The target was a dehydrogenase from Enterobacterales, possibly a single domain of it.

Target sequence: MIETRRTQRNFSHVSQVQLSHWLWLTGRVMAVGHSGYGFPLTQRPVPSAGAIHPIHIVLSLPERDGWQLYLPDMHALAPLRIPEQTRFEIRDELLPVIDIQSGIIVRLIAEPGKTSAKYSDADSLVWRDSGVLVGQMALVAEALECNFCPLGITGHDWCSGLKLEGRLAGTGLAVFGSR

Starting minibinder sequence: MGVLRVKIYPEEDEDNYIELWFNNFKEAFEKRERILERLIEEEEDEEYKEFLKKILKKLKKKIKKYKEENR

Here is the predicted structure of the unmutated complex.
């Protein structure tokens, strides 16, 4: 416990089994319901206000260029199509903050418009949803003998570079790696 | 227990694909097919809808080939 704390920042390569299980237990769609808002409601491993789940999971894998979007209905990853000018070398940007090693960079990116379809004060509910998801991600990482380190970076600038006119909001950034 | 990974490319562009994870070979491919059909129906962006349609077409081919090889 205390004697092992100095290795808590180890971010070794995450296996495909670990990554698949981590996403399965944190983000997958378990059931789908009708909403009347133009998008379905879903049940997922974490709760969300109104079962809306506005948070996307976006990953930078150490062995792949660019970013991967988690598709929770399909339990799949797909390359995120982004404008060329928004490609940043995020690993260099994080060097002063944390040694990523072979870890995965995790972005939590919200569609606040989904939550505001039902709730007038949607921003606070979106942030609460992000925090609940971060908590689950950390707990599942621990169960998989992995480290999950949320950072004090929301990803606002990265989302602005996507040029989607404020449709997306950065709600978190973290590093995920095997011990 | 391993995880089967299947990449599906709608075009010859290596930057456009979807990578599916299956817990095992007995997981229902048809369930994934039906989910993808729903996603296509619900998608409002025409460019992404076309991407999904091409993925579906190739997924159907992979399912057919898998069933023939594992009869």
């Amino acid at each position: 416990m205390i004697e092992t704390r100095r290795t808590q920042r180890n971010f070794s390569h995450v296996s495909q089994v670990q990554l698949s299980h981590w996403l399965w237990l944190t983000g997958r769609v378990m059931a789908v319901g009708h909403s009347g808002y133009g998008f379905p409601l879903t049940q997922r491993p974490v709760p969300s206000a109104g079962a809306i789940h506005p948070i996307h999971i976006v990953l930078s894998l150490p062995e792949r260029d660019g970013w991967q979007l988690y598709l929770p209905d399909m339990h799949a990853l797909a390359p995120l199509r982004i404008p060329e000018q928004t490609r940043f070398e995020i690993r260099d940007e994080l060097l002063p903050v944390i040694d990523i090693q072979s870890g995965i960079i995790v972005r939590l990116i919200a569609e606040p418009g989904k939550t505001s379809a039902k709730y007038s004060d949607a921003d606070s509910l979106v942030w609460r949803d992000s925090g609940v998801l971060v908590g689950q991600m950390a707990l599942v990482a621990e169960a998989l003998e992995c480290n999950f380190c949320p950072l004090g970076i929301t990803g606002h600038d990265w989302c602005s570079g996507l040029k989607l006119e404020g449709r997306l909001a950065g709600t978190g950034l973290a590093v995920f790696g095997s011990r | 227990m391993g995880v089967l990974r299947v990449k599906i490319y709608p075009e010859e562009d290596e930057d456009n694909y979807i990578e599916l994870w299956f817990n095992n070979f007995k997981e229902a491919f048809e369930k994934r097919e039906r989910i993808l059909e729903r996603l296509i129906e619900e998608e409002e962006d025409e460019e992404y809808k076309e991407f999904l349609k091409k993925i579906l077409k190739k997924l159907k081919k992979k399912i057919k080939k898998y069933k023939e090889e594992n009869r």

However plausible, the structures and binding effects described here were computed, not measured.

The first mutant carried E19T, in the binder's second strand, and its predicted interaction with the target was strengthened. The starting design had no reliable pose, whereas T19 now formed a backbone-to-backbone hydrogen bond with target L77. Threonine's branched side chain favors strands, which may have helped the two backbones pair. This mutant became the working design.

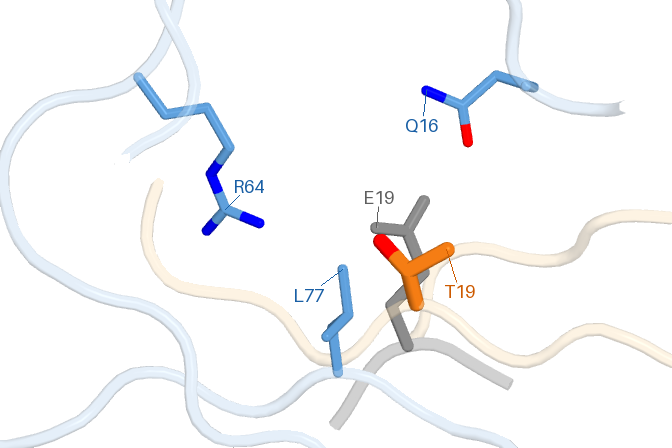
E19T near target Q16, R64 and L77, with the old side chain in gray, the new one in orange and target residues in blue. Each close-up shows one of several predicted models, with close polar atoms joined by dashes; only those that persist from model to model count as bonds in the text.

With I35T introduced in the binder's first helix, predicted affinity fell sharply. I35 had packed against target D73 and M74, and with threonine the binder could no longer be placed with confidence. A smaller, more polar side chain probably covered the methionine poorly.

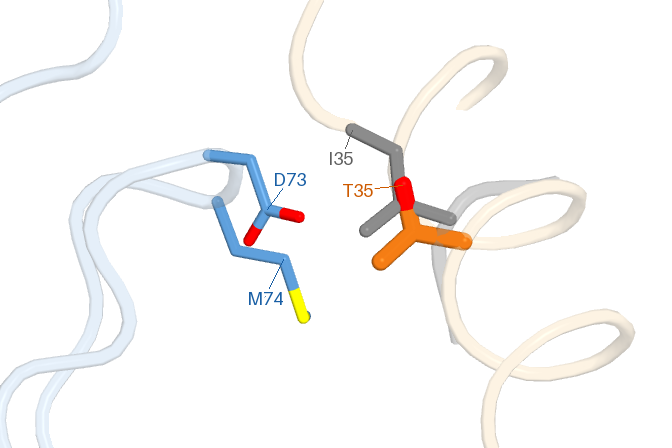
I35T laid onto the earlier design's pose, with target D73 and M74.

Relative to the working design, I35E seemed to strongly disfavor complex formation in the model. Again no reliable pose emerged. Glutamate would have put a negative charge beside target D73 and removed a hydrophobic partner for M74, so both substitutions pointed to a need for nonpolar bulk here. I35 stayed.

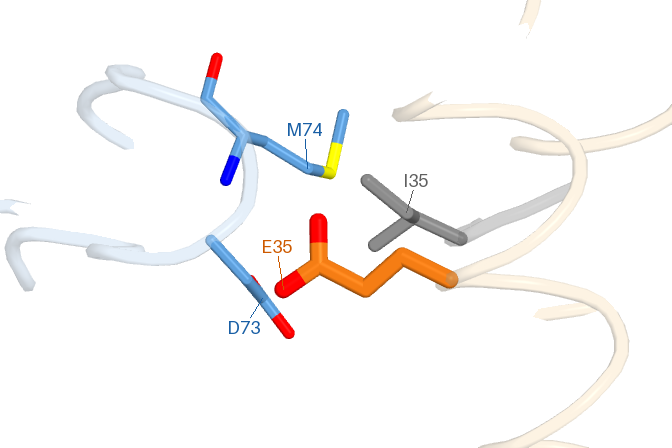
I35E laid onto the earlier design's pose, with target D73 and M74.

Under M1L, at the binder's N-terminus, the modelled interface became weaker. M1 had only grazed target S20, and leucine made no lasting contact. Binder V6 and I8 gained packing against target R167 and L80, respectively, so the contacts did not readily explain the decline. The substitution was dropped.

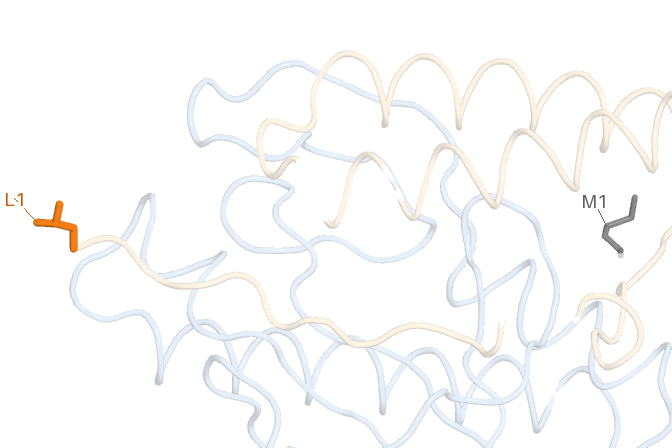
M1L with the old binder laid onto the new pose, where no target residue is close enough to be drawn.

Once R5N was made in the binder's first strand, the predicted interaction was undermined. R5 had no consistent contact at this stage, while asparagine packed against target Q16 and the pose shifted. The new contact may have come at the cost of a poorer fit overall, and arginine was retained.

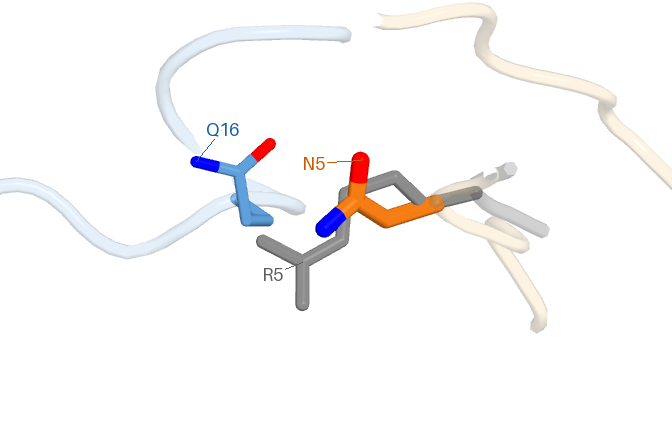
R5N beside target Q16.

With R32W introduced in the first helix, predicted affinity rose substantially. Arginine had packed against target M74. Tryptophan did so too and added a hydrogen bond to the M74 backbone, while the pose shifted and binder L36 also came to rest on that methionine. The indole ring offers both a broad nonpolar face and an NH donor, which likely suited this loop of the target. R32W joined E19T in the working design.

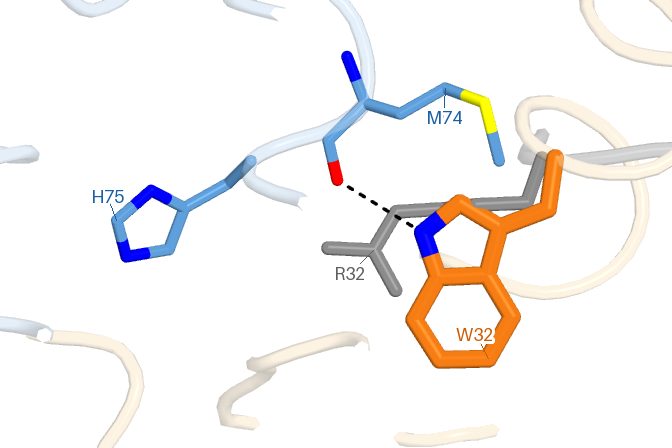
R32W with target M74 and H75.

W21Y, in the second strand, seemed to strongly disfavor complex formation in the prediction. W21 had packed against target L19, S20, L23, H75, A76 and L77 and paired its backbone with H75. Tyrosine kept that pairing and hydrogen-bonded to target Q16, but lost L19, L23 and A76. Binder V3 gained packing on target S20, yet binder M1 and G2 lost their backbone hydrogen bonds to it, and M1 left target W24. The smaller ring apparently could not span the site between the target's helix and strand, so W21 stayed.

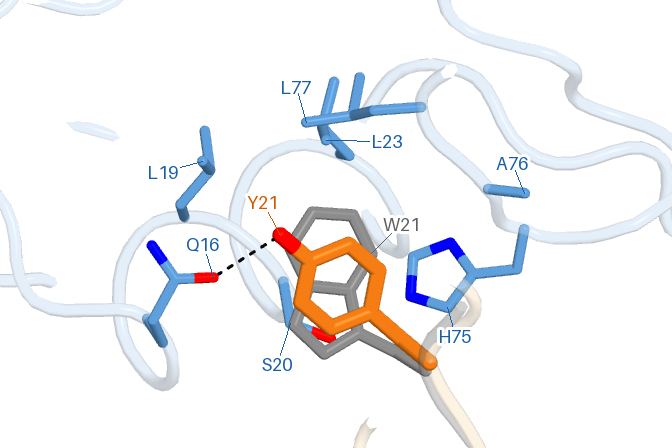
W21Y among target Q16, L19, S20, L23, H75, A76 and L77.

Under L20I, one position earlier in that strand, the computed interface became weaker. Isoleucine packed against target M74 and A76 just as leucine had, but binder W32 lost its hydrogen bond to the M74 backbone. Moving the branch closer to the backbone may have disturbed the fit around the methionine. Leucine was kept.

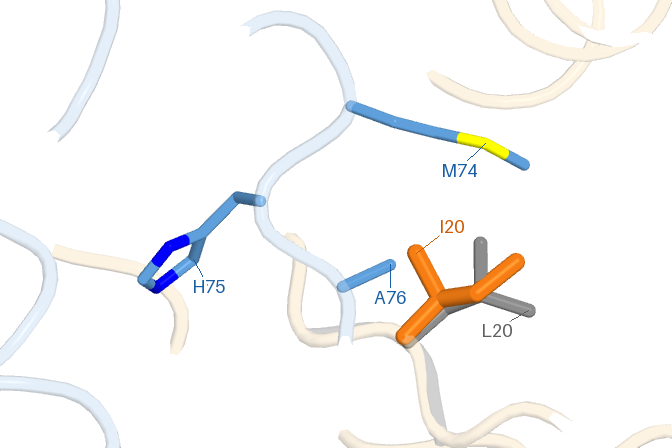
L20I with target M74, H75 and A76.

Once Y17W was made, in the loop leading into the second strand, the predicted interaction was badly undermined. Both residues packed against target R64 and hydrogen-bonded to it through their backbone, but the pose shifted. Binder M1 and G2 lost their hydrogen bonds to target S20, and M1 traded packing on target W24 for S20. New packing of binder R34 on target M74 and a salt bridge from binder E43 to target R81 did not compensate. The larger ring may have pushed the binder out of position, and it was not adopted.

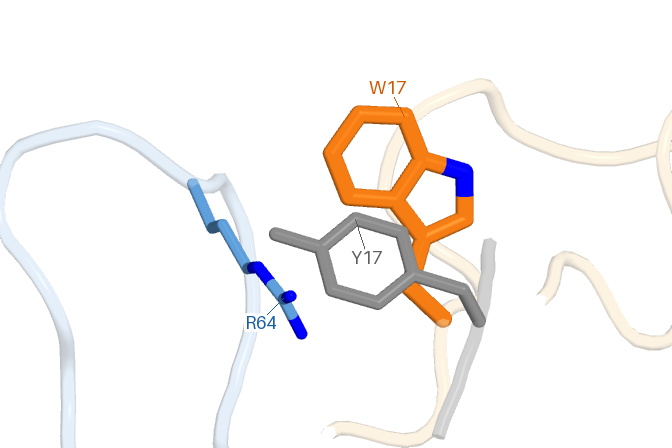
Y17W beside target R64.

With Y17G introduced, predicted affinity fell steeply. The binder that had leaned on target R64 through Y17 no longer had a credible pose. Glycine removed the ring and probably loosened the loop. Tyrosine, which outperformed both a larger and a smaller residue, remained.

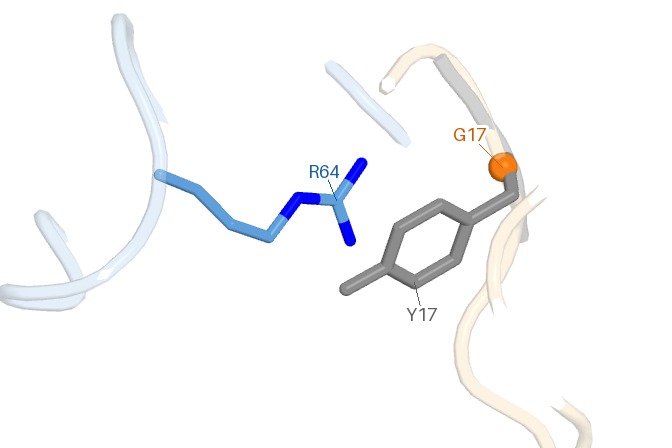
Y17G with target R64.

Compared with the working design, W32L appeared to strongly disfavor the modelled complex. No dependable pose remained. Leucine is hydrophobic, but it has less surface to lay against target M74 and no side-chain donor for that residue's backbone, and either shortfall could have mattered. W32 was retained.

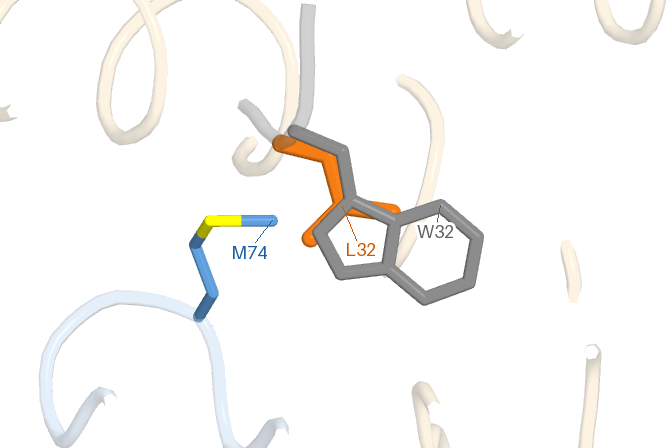
W32L with target M74.

Under M1G, the predicted interface became stronger. M1 had by then been packing against target W24 and hydrogen-bonding to S20 through its backbone, whereas glycine only brushed target H21 and W24. These sparser contacts did not explain the gain, although a terminus without a side chain may have settled more easily against the target's helix. That would also fit the lack of benefit from leucine. M1G entered the working design.

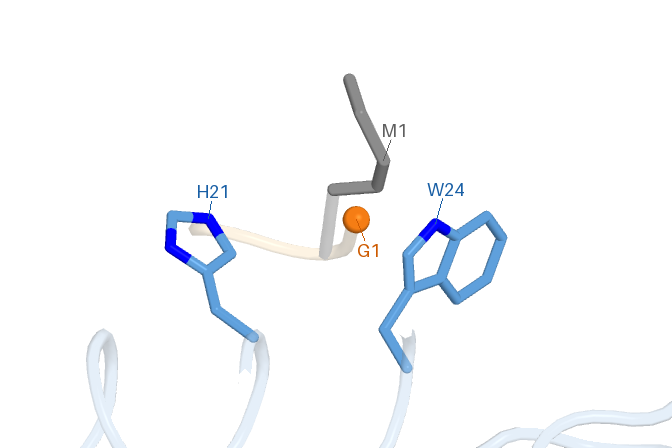
M1G near target H21 and W24.

Once W32V was made, the computed interaction was severely undermined. As with leucine, the binder lost any convincing placement. Valine could neither reproduce tryptophan's hydrogen bond nor cover as much of target M74, reinforcing the inference that hydrophobicity alone was insufficient here. Tryptophan stayed.

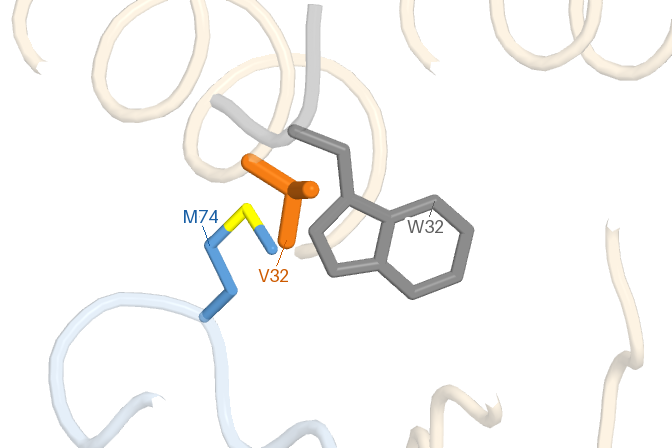
W32V with target M74.

With L39K introduced farther along the first helix, predicted affinity rose. Leucine had made only a glancing contact with target L71. Lysine formed a salt bridge with target D73 and packed against M74, a plausible use of both its charged tip and its long aliphatic stem. Elsewhere, binder D15 gained a backbone hydrogen bond to target R64, and binder K31 lost a hydrogen bond to the D73 backbone. L39K was carried forward.

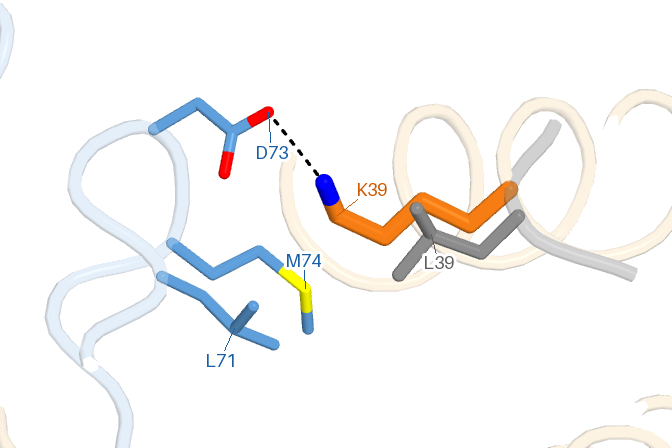
L39K with target L71, D73 and M74.

Relative to the working design, W21F seemed to strongly disfavor complex formation in the model. Phenylalanine kept the backbone pairing with target H75 and packing on S20, H75 and L77. It lost target L19 and L23, along with the hydrogen bond that W21 was now making to Q16. Binder V3 gained contact with target H21, but binder G2 lost its bond to target S20 and binder L20 left target A76. Both smaller aromatics had thus missed the same two leucines, suggesting that tryptophan's reach mattered. W21 was kept.

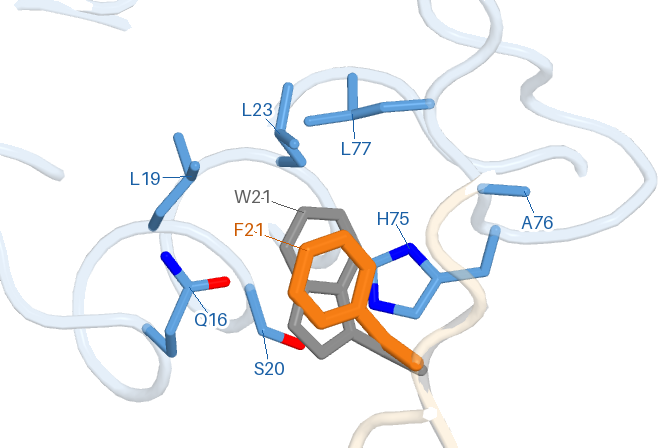
W21F among target Q16, L19, S20, L23, H75, A76 and L77.

Under T19D, the predicted interface became much weaker. The backbone pairing with target L77 survived, but binder D15 lost its hydrogen bond to target R64 and binder D45 lost its salt bridge with target R81. Aspartate is a poor strand former and, like the original glutamate, is negatively charged, so a neutral, strand-favoring residue seemed the better match. T19 stayed.

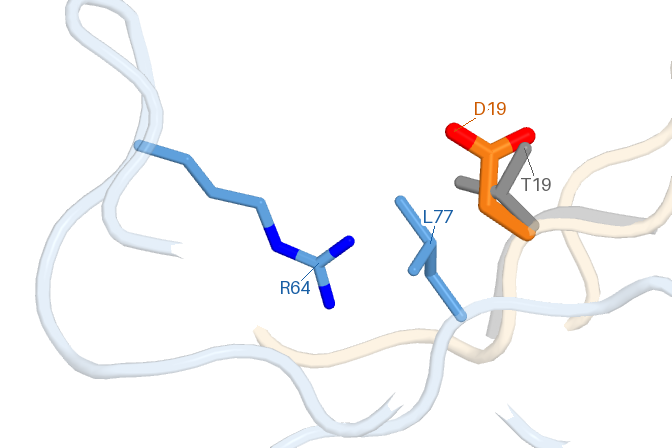
T19D with target R64 and L77.

The best design overall combined M1G, E19T, R32W and L39K. It had a confidently modelled interface and was predicted to bind far better than the starting design.

Final sequence: GGVLRVKIYPEEDEDNYITLWFNNFKEAFEKWERILERKIEEEEDEEYKEFLKKILKKLKKKIKKYKEENR

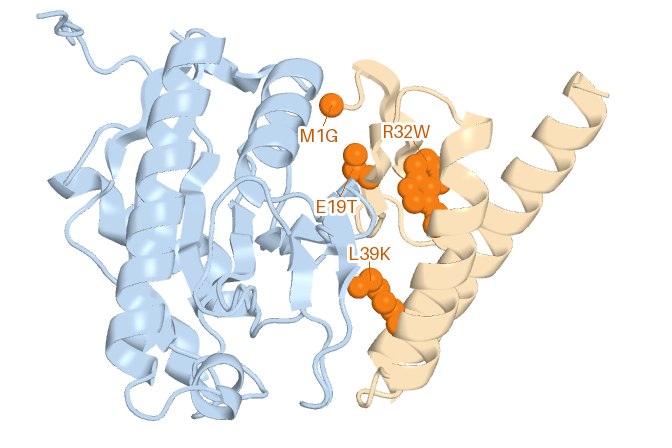
The final complex, with the target in pale blue, the binder in pale orange and side chains that differ from the start as orange spheres.

The predictions favored a binder strand paired with target H75 and L77, with threonine at binder position 19 and tryptophan at 21 reaching target L19 and L23. Around target M74 they favored leucine at 20, tryptophan at 32 and isoleucine at 35, with lysine at 39 meeting target D73. Tyrosine at 17 suited target R64, and glycine at 1 and arginine at 5 were preferred near the target's helix. Binder D45, E47, Y48 and F51 completed the modelled interface at target P79 and R81, though their roles went untested. The computed results argued against acidic residues at 19, polar ones at 35, smaller aromatics at 21, aliphatic replacements at 32, isoleucine at 20, and tryptophan or glycine at 17.